User: The binder covers a patch of helices, strands and chain ends on the MTH865-like protein from Euryarchaeota.

Target: MGMRDELFSKWIEAMKEVKFPVSSVDEVYAGLPKGAESNISVGGLVVCNTGDLFGRFIKPTDFPIESAQALANLILDRAGL

Starting binder: SEYEREVRRLKAEIRAALNRNDGETAIAIAERELRMAEEQGDAEGVDAAENIIRMLKRLLIVFRREQNQ

Modelled complex:
């Protein structure tokens, strides 16, 4: 599995408790164990947290977002990943 | 603007490098993006690029460890 695919997979896993569709970042954070401070880990190493990317790459006009896959794709695409 | 176009081009290059598992090239390109943001005075771009570089370096560590097993 490639580096991008691995990151995408772990991002999806982190979002599994989020109830989609979501209408705001607050609704995403409500489904995360530590909200914006929730970590994304690959191979046992924390590579980022959700807050590091959300505030930089998601705009209020992007909502509603229908799925974890759509959210992950949007963030990673805007981040250049 | 020309700056915004170049940033988009660099991001496409990062994705291409990651798709071929070339984390070192992806980091080098992200560092170029950071330098461009600094020269432009784009504080948000600097912050974003610094975050991406930090994340890519950590991801590369994981991939190197997996290849050594």
């Amino acid at each position: 599995m490639g580096m991008r695919d691995e990151l995408f997979s772990k991002w999806i896993e982190a979002m599994k408790e989020v109830k989609f569709p979501v209408s705001s970042v607050d609704e995403v954070y409500a489904g995360l164990p530590k909200g914006a401070e929730s970590n994304i880990s690959v191979g046992g190493l924390v590579v980022c947290n959700t807050g590091d990317l959300f505030g930089r790459f998601i705009k209020p006009t992007d909502f509603p977002i229908e799925s974890a896959q759509a959210l992950a794709n949007l963030i990673l695409d805007r981040a250049g990943l | 603007s020309e700056y915004e176009r170049e940033v988009r081009r660099l991001k496409a290059e990062i994705r291409a490098a990651l798709n071929r598992n070339d984390g070192e090239t992806a980091i080098a390109i992200a560092e170029r993006e950071l330098r461009m943001a600094e020269e432009q005075g784009d504080a948000e771009g600097v912050d974003a690029a610094e975050n991406i570089i930090r994340m890519l370096k950590r991801l590369l560590i994981v991939f190197r460890r997996e290849q050594n097993q």

What does that surface offer?

Expert: It is largely hydrophobic, with the target's Met3, Leu7, Val42, Leu45, Val47, Phe57 and Leu81 bordered by charged Glu6, Asp52, Arg56 and Asp77. The minibinder meets it with its first and third helices. All structures and effects here come from computational prediction, not measurement.

User: Call the best binder so far the template. How does Ala48→Pro change its affinity?

Expert: It probably leaves it unchanged. In the third helix, proline touches target Phe57 just as alanine does. Proline can strain a helix, but seems tolerated here. The template stays.

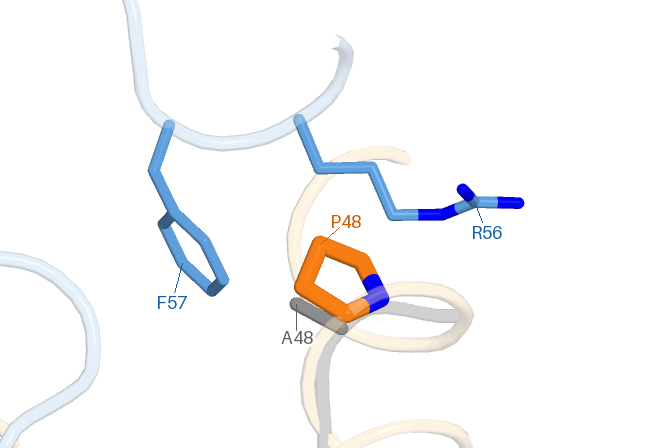
Ala48→Pro beside target Arg56 and Phe57, with the old side chain gray, the new one orange and target residues blue. Here and below, any dashes link polar atoms that lie close in one sampled model; the text follows the consensus of the predictions, so the two can differ.

User: Does Leu56→Asn/Leu60→Phe leave affinity intact?

Expert: No, predicted affinity drops sharply, and the candidate has no reliable placement. These third-helix leucines rest against target Leu81 and Met3, respectively. Asparagine may be too polar or phenylalanine too bulky, but their effects cannot be separated.

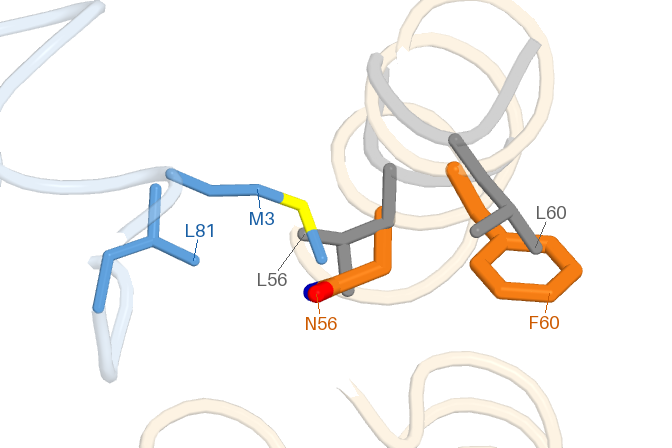
Leu56→Asn/Leu60→Phe with target Met3 and Leu81.

User: True or false: compared with the template, Arg58→Ile changes binding very little.

Expert: False; predicted binding deteriorates greatly, leaving the docking uncertain. Arginine reaches from the third helix across the target's strand residues Leu45 and Val47. Isoleucine is hydrophobic like them, but presumably lacks arginine's reach or polar tip.

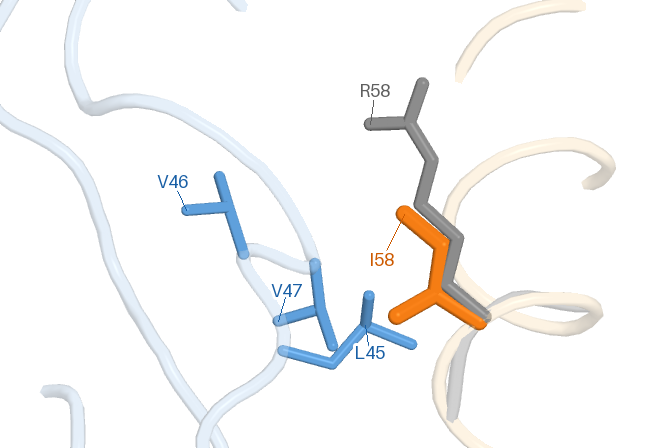
Arg58→Ile, laid onto the template's pose, with target Leu45, Val46 and Val47.

User: After Lys11→Phe/Arg58→Tyr, does the binder bind more or less avidly?

Expert: Much less avidly, the prediction suggests, with no dependable complex. Lys11, in the first helix, hydrogen-bonds to the backbone of target Arg78 and touches Gly80. Phenylalanine cannot make that bond, while tyrosine puts a rigid ring in place of flexible Arg58. Either could be responsible.

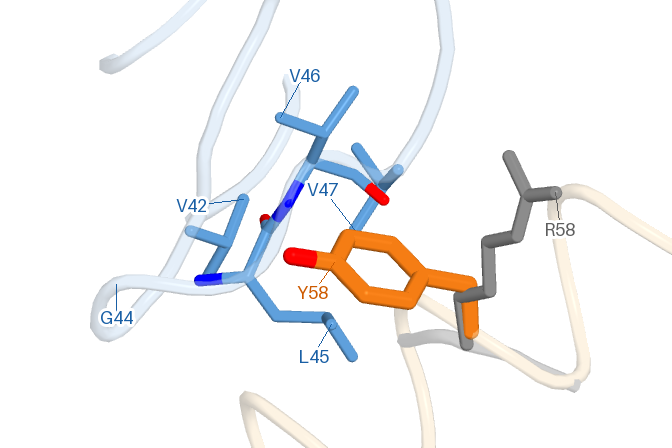
Arg58→Tyr, laid onto the template's pose, with target Val42, Gly44, Leu45, Val46 and Val47.

User: Does Leu59→Ile favour binding or disfavour it?

Expert: It is predicted to disfavour it. Both third-helix side chains touch target Met3 and Leu7, but isoleucine trades Val42 for Val47. Its branch near the backbone may suit this hollow, or the helix, less well. The template keeps leucine.

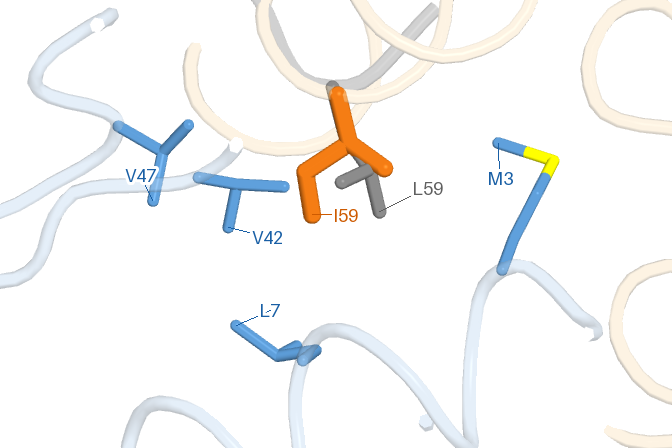
Leu59→Ile among target Met3, Leu7, Val42 and Val47.

User: How does Lys11→Arg/Phe63→Tyr change affinity?

Expert: It probably raises it, and this candidate becomes the template. Arg11 keeps the hydrogen bond to target Arg78's backbone and touches Ala79 as well as Gly80. Tyr63, in the third helix, stays against target Met3 but leaves Gly2. Binder Arg15 also gains a backbone hydrogen bond with target Gly80, though some hydrophobic contacts lapse. Neither edit can be credited alone.

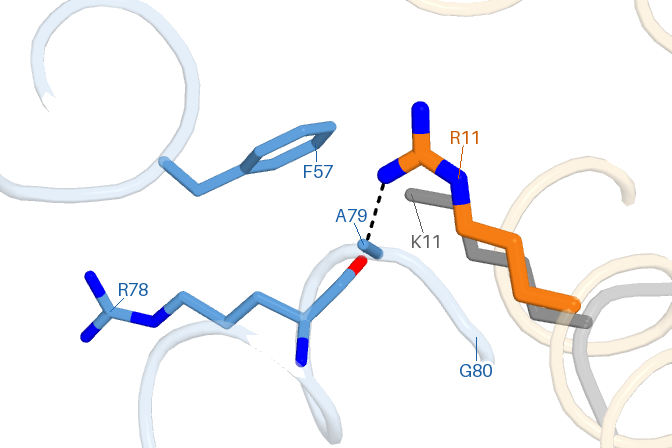
Lys11→Arg with target Phe57, Arg78, Ala79 and Gly80.

User: Does Val62→Glu leave affinity intact?

Expert: No, modelled affinity drops. Glutamate retains valine's contacts from the third helix to target Val42 and Leu45, so lost contact is not the explanation. Its negative charge may be unwelcome beside these nonpolar residues and binder Glu66, one turn away. Valine stays.

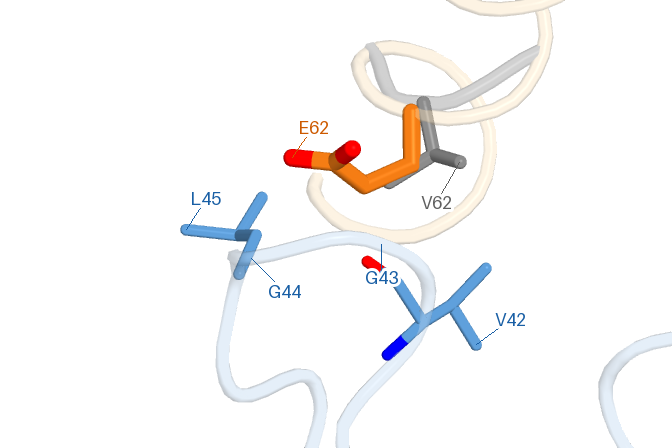
Val62→Glu with target Val42, Gly43, Gly44 and Leu45.

User: True or false: Leu18→Phe changes binding very little.

Expert: False; computed binding deteriorates. This first-helix position keeps target Met3 and Leu81 and adds Arg4. However, binder Asn21 and Leu60 stop nestling against Met3, and binder Arg11 leaves target Ala79. The larger ring may push its neighbours out of place.

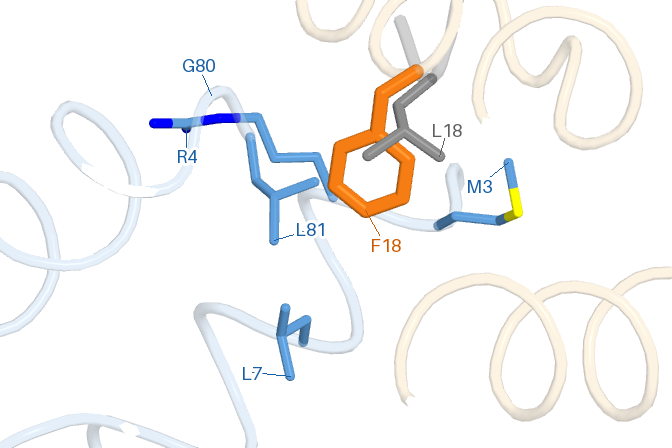
Leu18→Phe with target Met3, Arg4, Leu7, Gly80 and Leu81.

User: After Arg11→Thr/Arg58→Gln, is binding more or less avid?

Expert: It is predicted to be far less avid, with no trustworthy arrangement. Both edits shorten a side chain and remove a positive charge. Threonine probably cannot reach target Arg78's backbone, and glutamine may cover target Leu45 and Val47 poorly. Their shares are unknown, so both arginines remain.

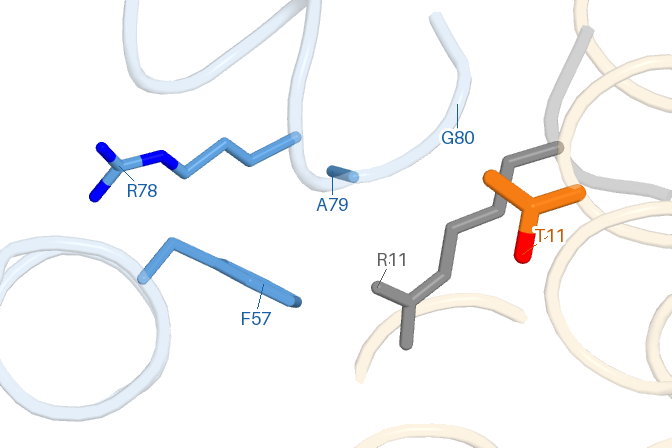
Arg11→Thr with target Phe57, Arg78, Ala79 and Gly80.

User: Does Asn21→Val/Met55→Leu favour binding or disfavour it?

Expert: It strongly disfavours it in the prediction, which yields no convincing fit. Loop residue Asn21 hydrogen-bonds to target Met3's backbone, something valine's side chain cannot do. Met55 extends from the third helix among target Val47, Cys48, Leu53 and Leu81, where branched leucine may fit badly. Either or both could matter.

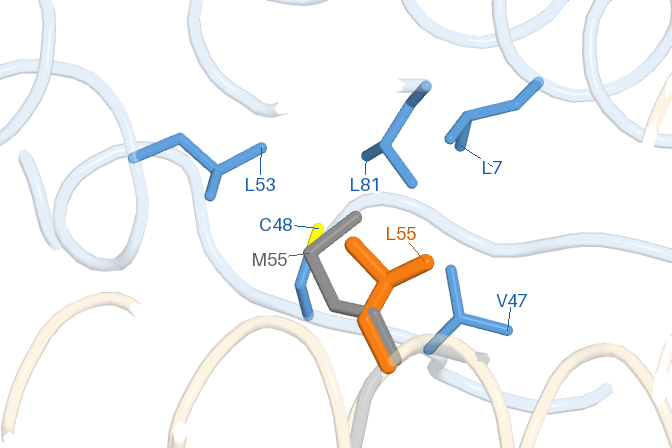
Met55→Leu among target Leu7, Val47, Cys48, Leu53 and Leu81.

User: How does Asn51→Phe change affinity?

Expert: It probably raises it greatly, making this the new template. At this third-helix position, the template's asparagine touches only target Asp52, whereas phenylalanine also meets Cys48, Leu53, Arg56 and Phe57. The ring seems to fill an underused, largely nonpolar recess. The gain comes despite binder Arg15 losing its salt bridge with target Asp77.

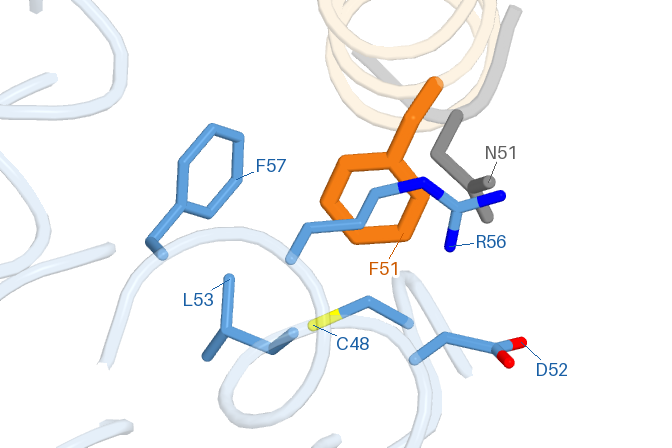
Asn51→Phe with target Cys48, Asp52, Leu53, Arg56 and Phe57.

User: With Phe51 in place, does Val62→Glu leave affinity intact?

Expert: No, predicted affinity falls. Glutamate keeps target Val42 but shifts from Leu45 to Gly43. Binder Tyr63 loses the hydrogen bonds it makes in this template to the backbone of target Met1 and Gly2, and binder Glu66 approaches target Glu6. Crowded negative charges may unsettle this end of the helix.

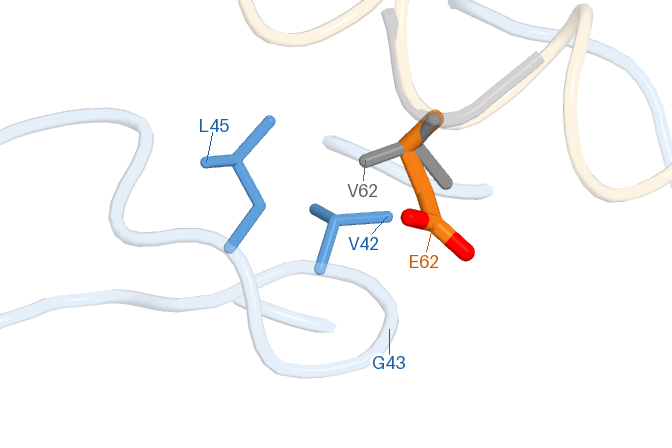
Val62→Glu with target Val42, Gly43 and Leu45.

User: True or false: Asn19→Tyr/Asp22→Glu changes binding very little.

Expert: False; modelled binding deteriorates greatly. In the first helix, Asn19 only grazes target Arg4, while tyrosine rests against it and forms a hydrogen bond. In the loop, Glu22 loses aspartate's faint contact with target Met3. Binder Met55 also leaves target Leu7 and Trp11, so a gain at the rim may cost central packing, though which edit causes this is unclear.

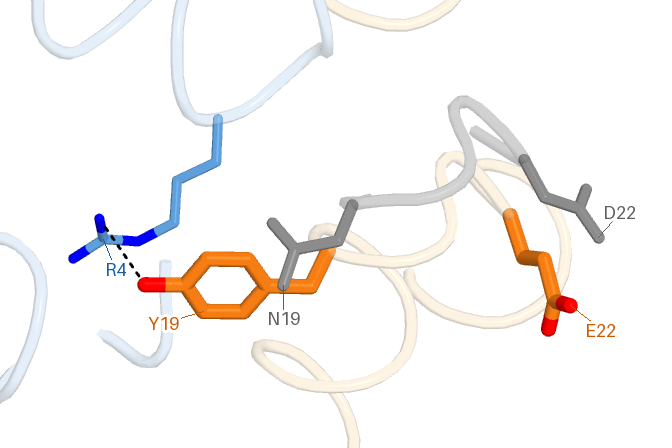
Asn19→Tyr/Asp22→Glu with target Arg4.

User: After Gly23→Ile, does the binder bind more or less avidly?

Expert: Far less avidly, by prediction. Glycine, at the start of the second helix, hardly reaches target Met3. Isoleucine presses against it, but binder Leu18 loses Met3 and binder Met55 loses target Trp11. The added bulk may displace useful contacts or distort the turn, so glycine stays.

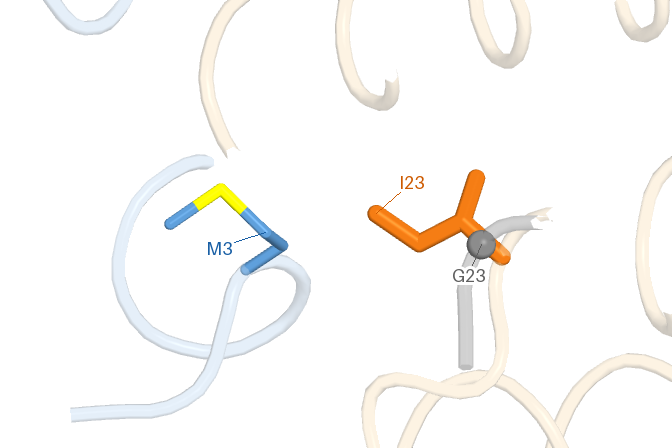
Gly23→Ile beside target Met3.

User: Does Glu66→Arg favour binding or disfavour it?

Expert: It is predicted to favour it, and the edit enters the template. Near the end of the third helix, glutamate has no lasting target contact, whereas arginine forms a salt bridge with target Glu6. Binder Tyr63 also gains a hydrogen bond to Glu6 while losing the one to target Gly2. Complementary charge is the likely benefit.

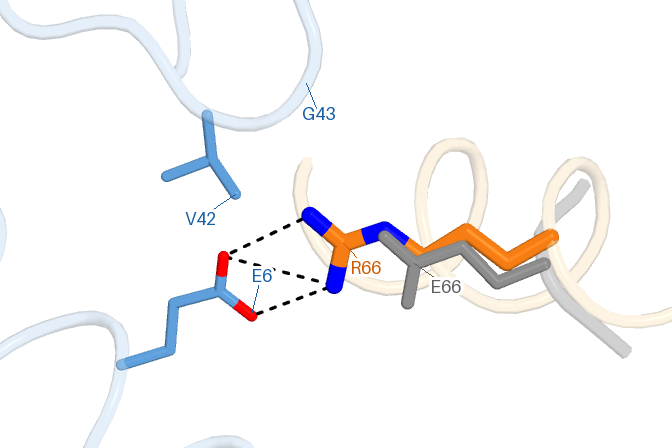
Glu66→Arg with target Glu6, Val42 and Gly43.

User: How does Asn19→His change affinity?

Expert: It probably leaves it unchanged. Asparagine merely brushes target Arg4, and histidine makes no persistent contact, so little seems to be at stake. The template keeps asparagine.

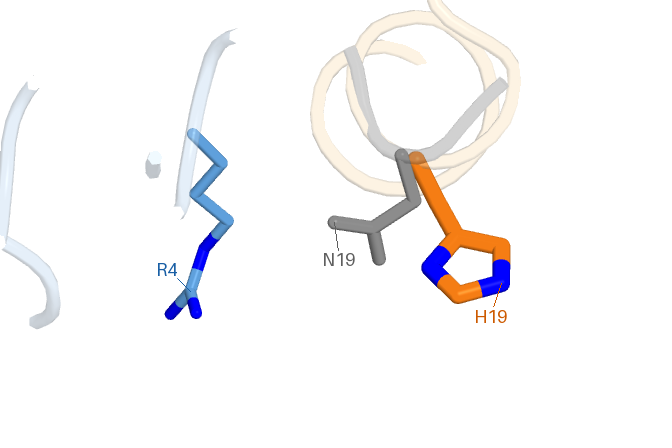
Asn19→His near target Arg4.

User: With Arg66 present, does Val62→Glu leave affinity intact?

Expert: Yes, predicted affinity is about the same. Glutamate again touches target Val42 and Gly43 instead of Val42 and Leu45. Binder Arg66 may now offset its charge, which would explain why the edit is costly only alongside Glu66. With no clear gain, valine stays.

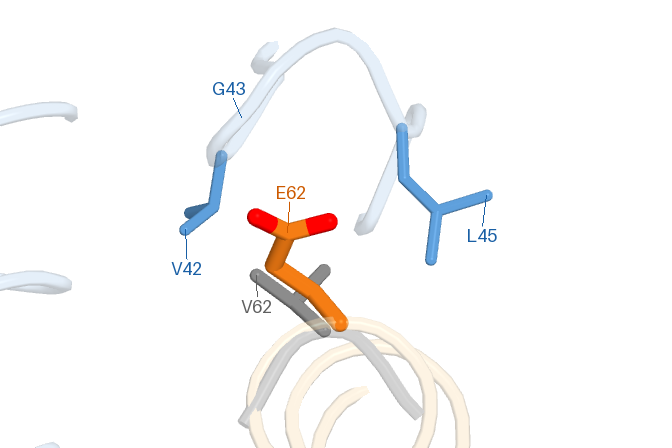
Val62→Glu near target Val42, Gly43 and Leu45.

User: Which design comes out best?

Expert: The one carrying Lys11→Arg/Asn51→Phe/Phe63→Tyr/Glu66→Arg. It is predicted to bind far better than the start, with a confidently modelled interface.

Final binder: SEYEREVRRLRAEIRAALNRNDGETAIAIAERELRMAEEQGDAEGVDAAEFIIRMLKRLLIVYRRRQNQ

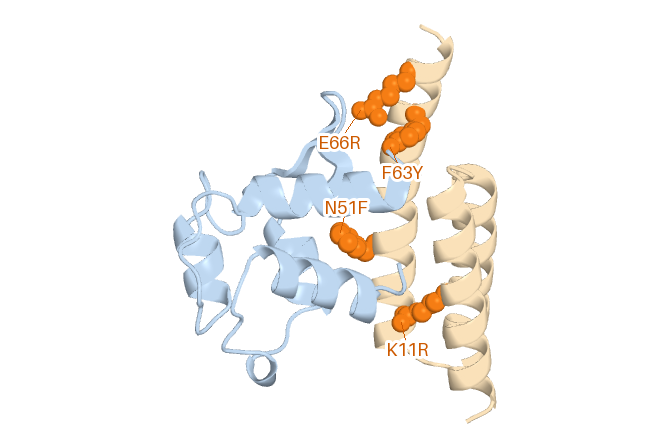
The whole final complex, with the target pale blue, the binder pale orange and side chains that differ from the start as orange spheres.

User: What does this target want from a binder?

Expert: The predictions favour a closely fitted hydrophobic centre on the third helix. Binder position 51 suits an aromatic ring against target Cys48, Leu53, Arg56 and Phe57. Binder Met55 and Leu59 cover the area around target Leu7, while binder Val62 meets target Val42 and Leu45. From the first helix, binder Leu18 rests against target Met3.

Around that centre, they favour long or polar side chains with specific partners. Binder Arg58 lies across target Val47 and bonds to Val46's backbone. Binder Arg11, Asn21 and Tyr63 hydrogen-bond to the backbone of target Arg78, Met3 and Met1, respectively, though their individual worth is untested. Binder Arg66 pairs with target Glu6, and binder Asp47 with target Arg56.

They argue against replacing binder Arg58, putting isoleucine at 59, adding bulk at 18 or 23 near target Met3, and placing glutamates at both 62 and 66 near target Glu6. An added contact at the rim is no predicted advantage if it disturbs the packing already there.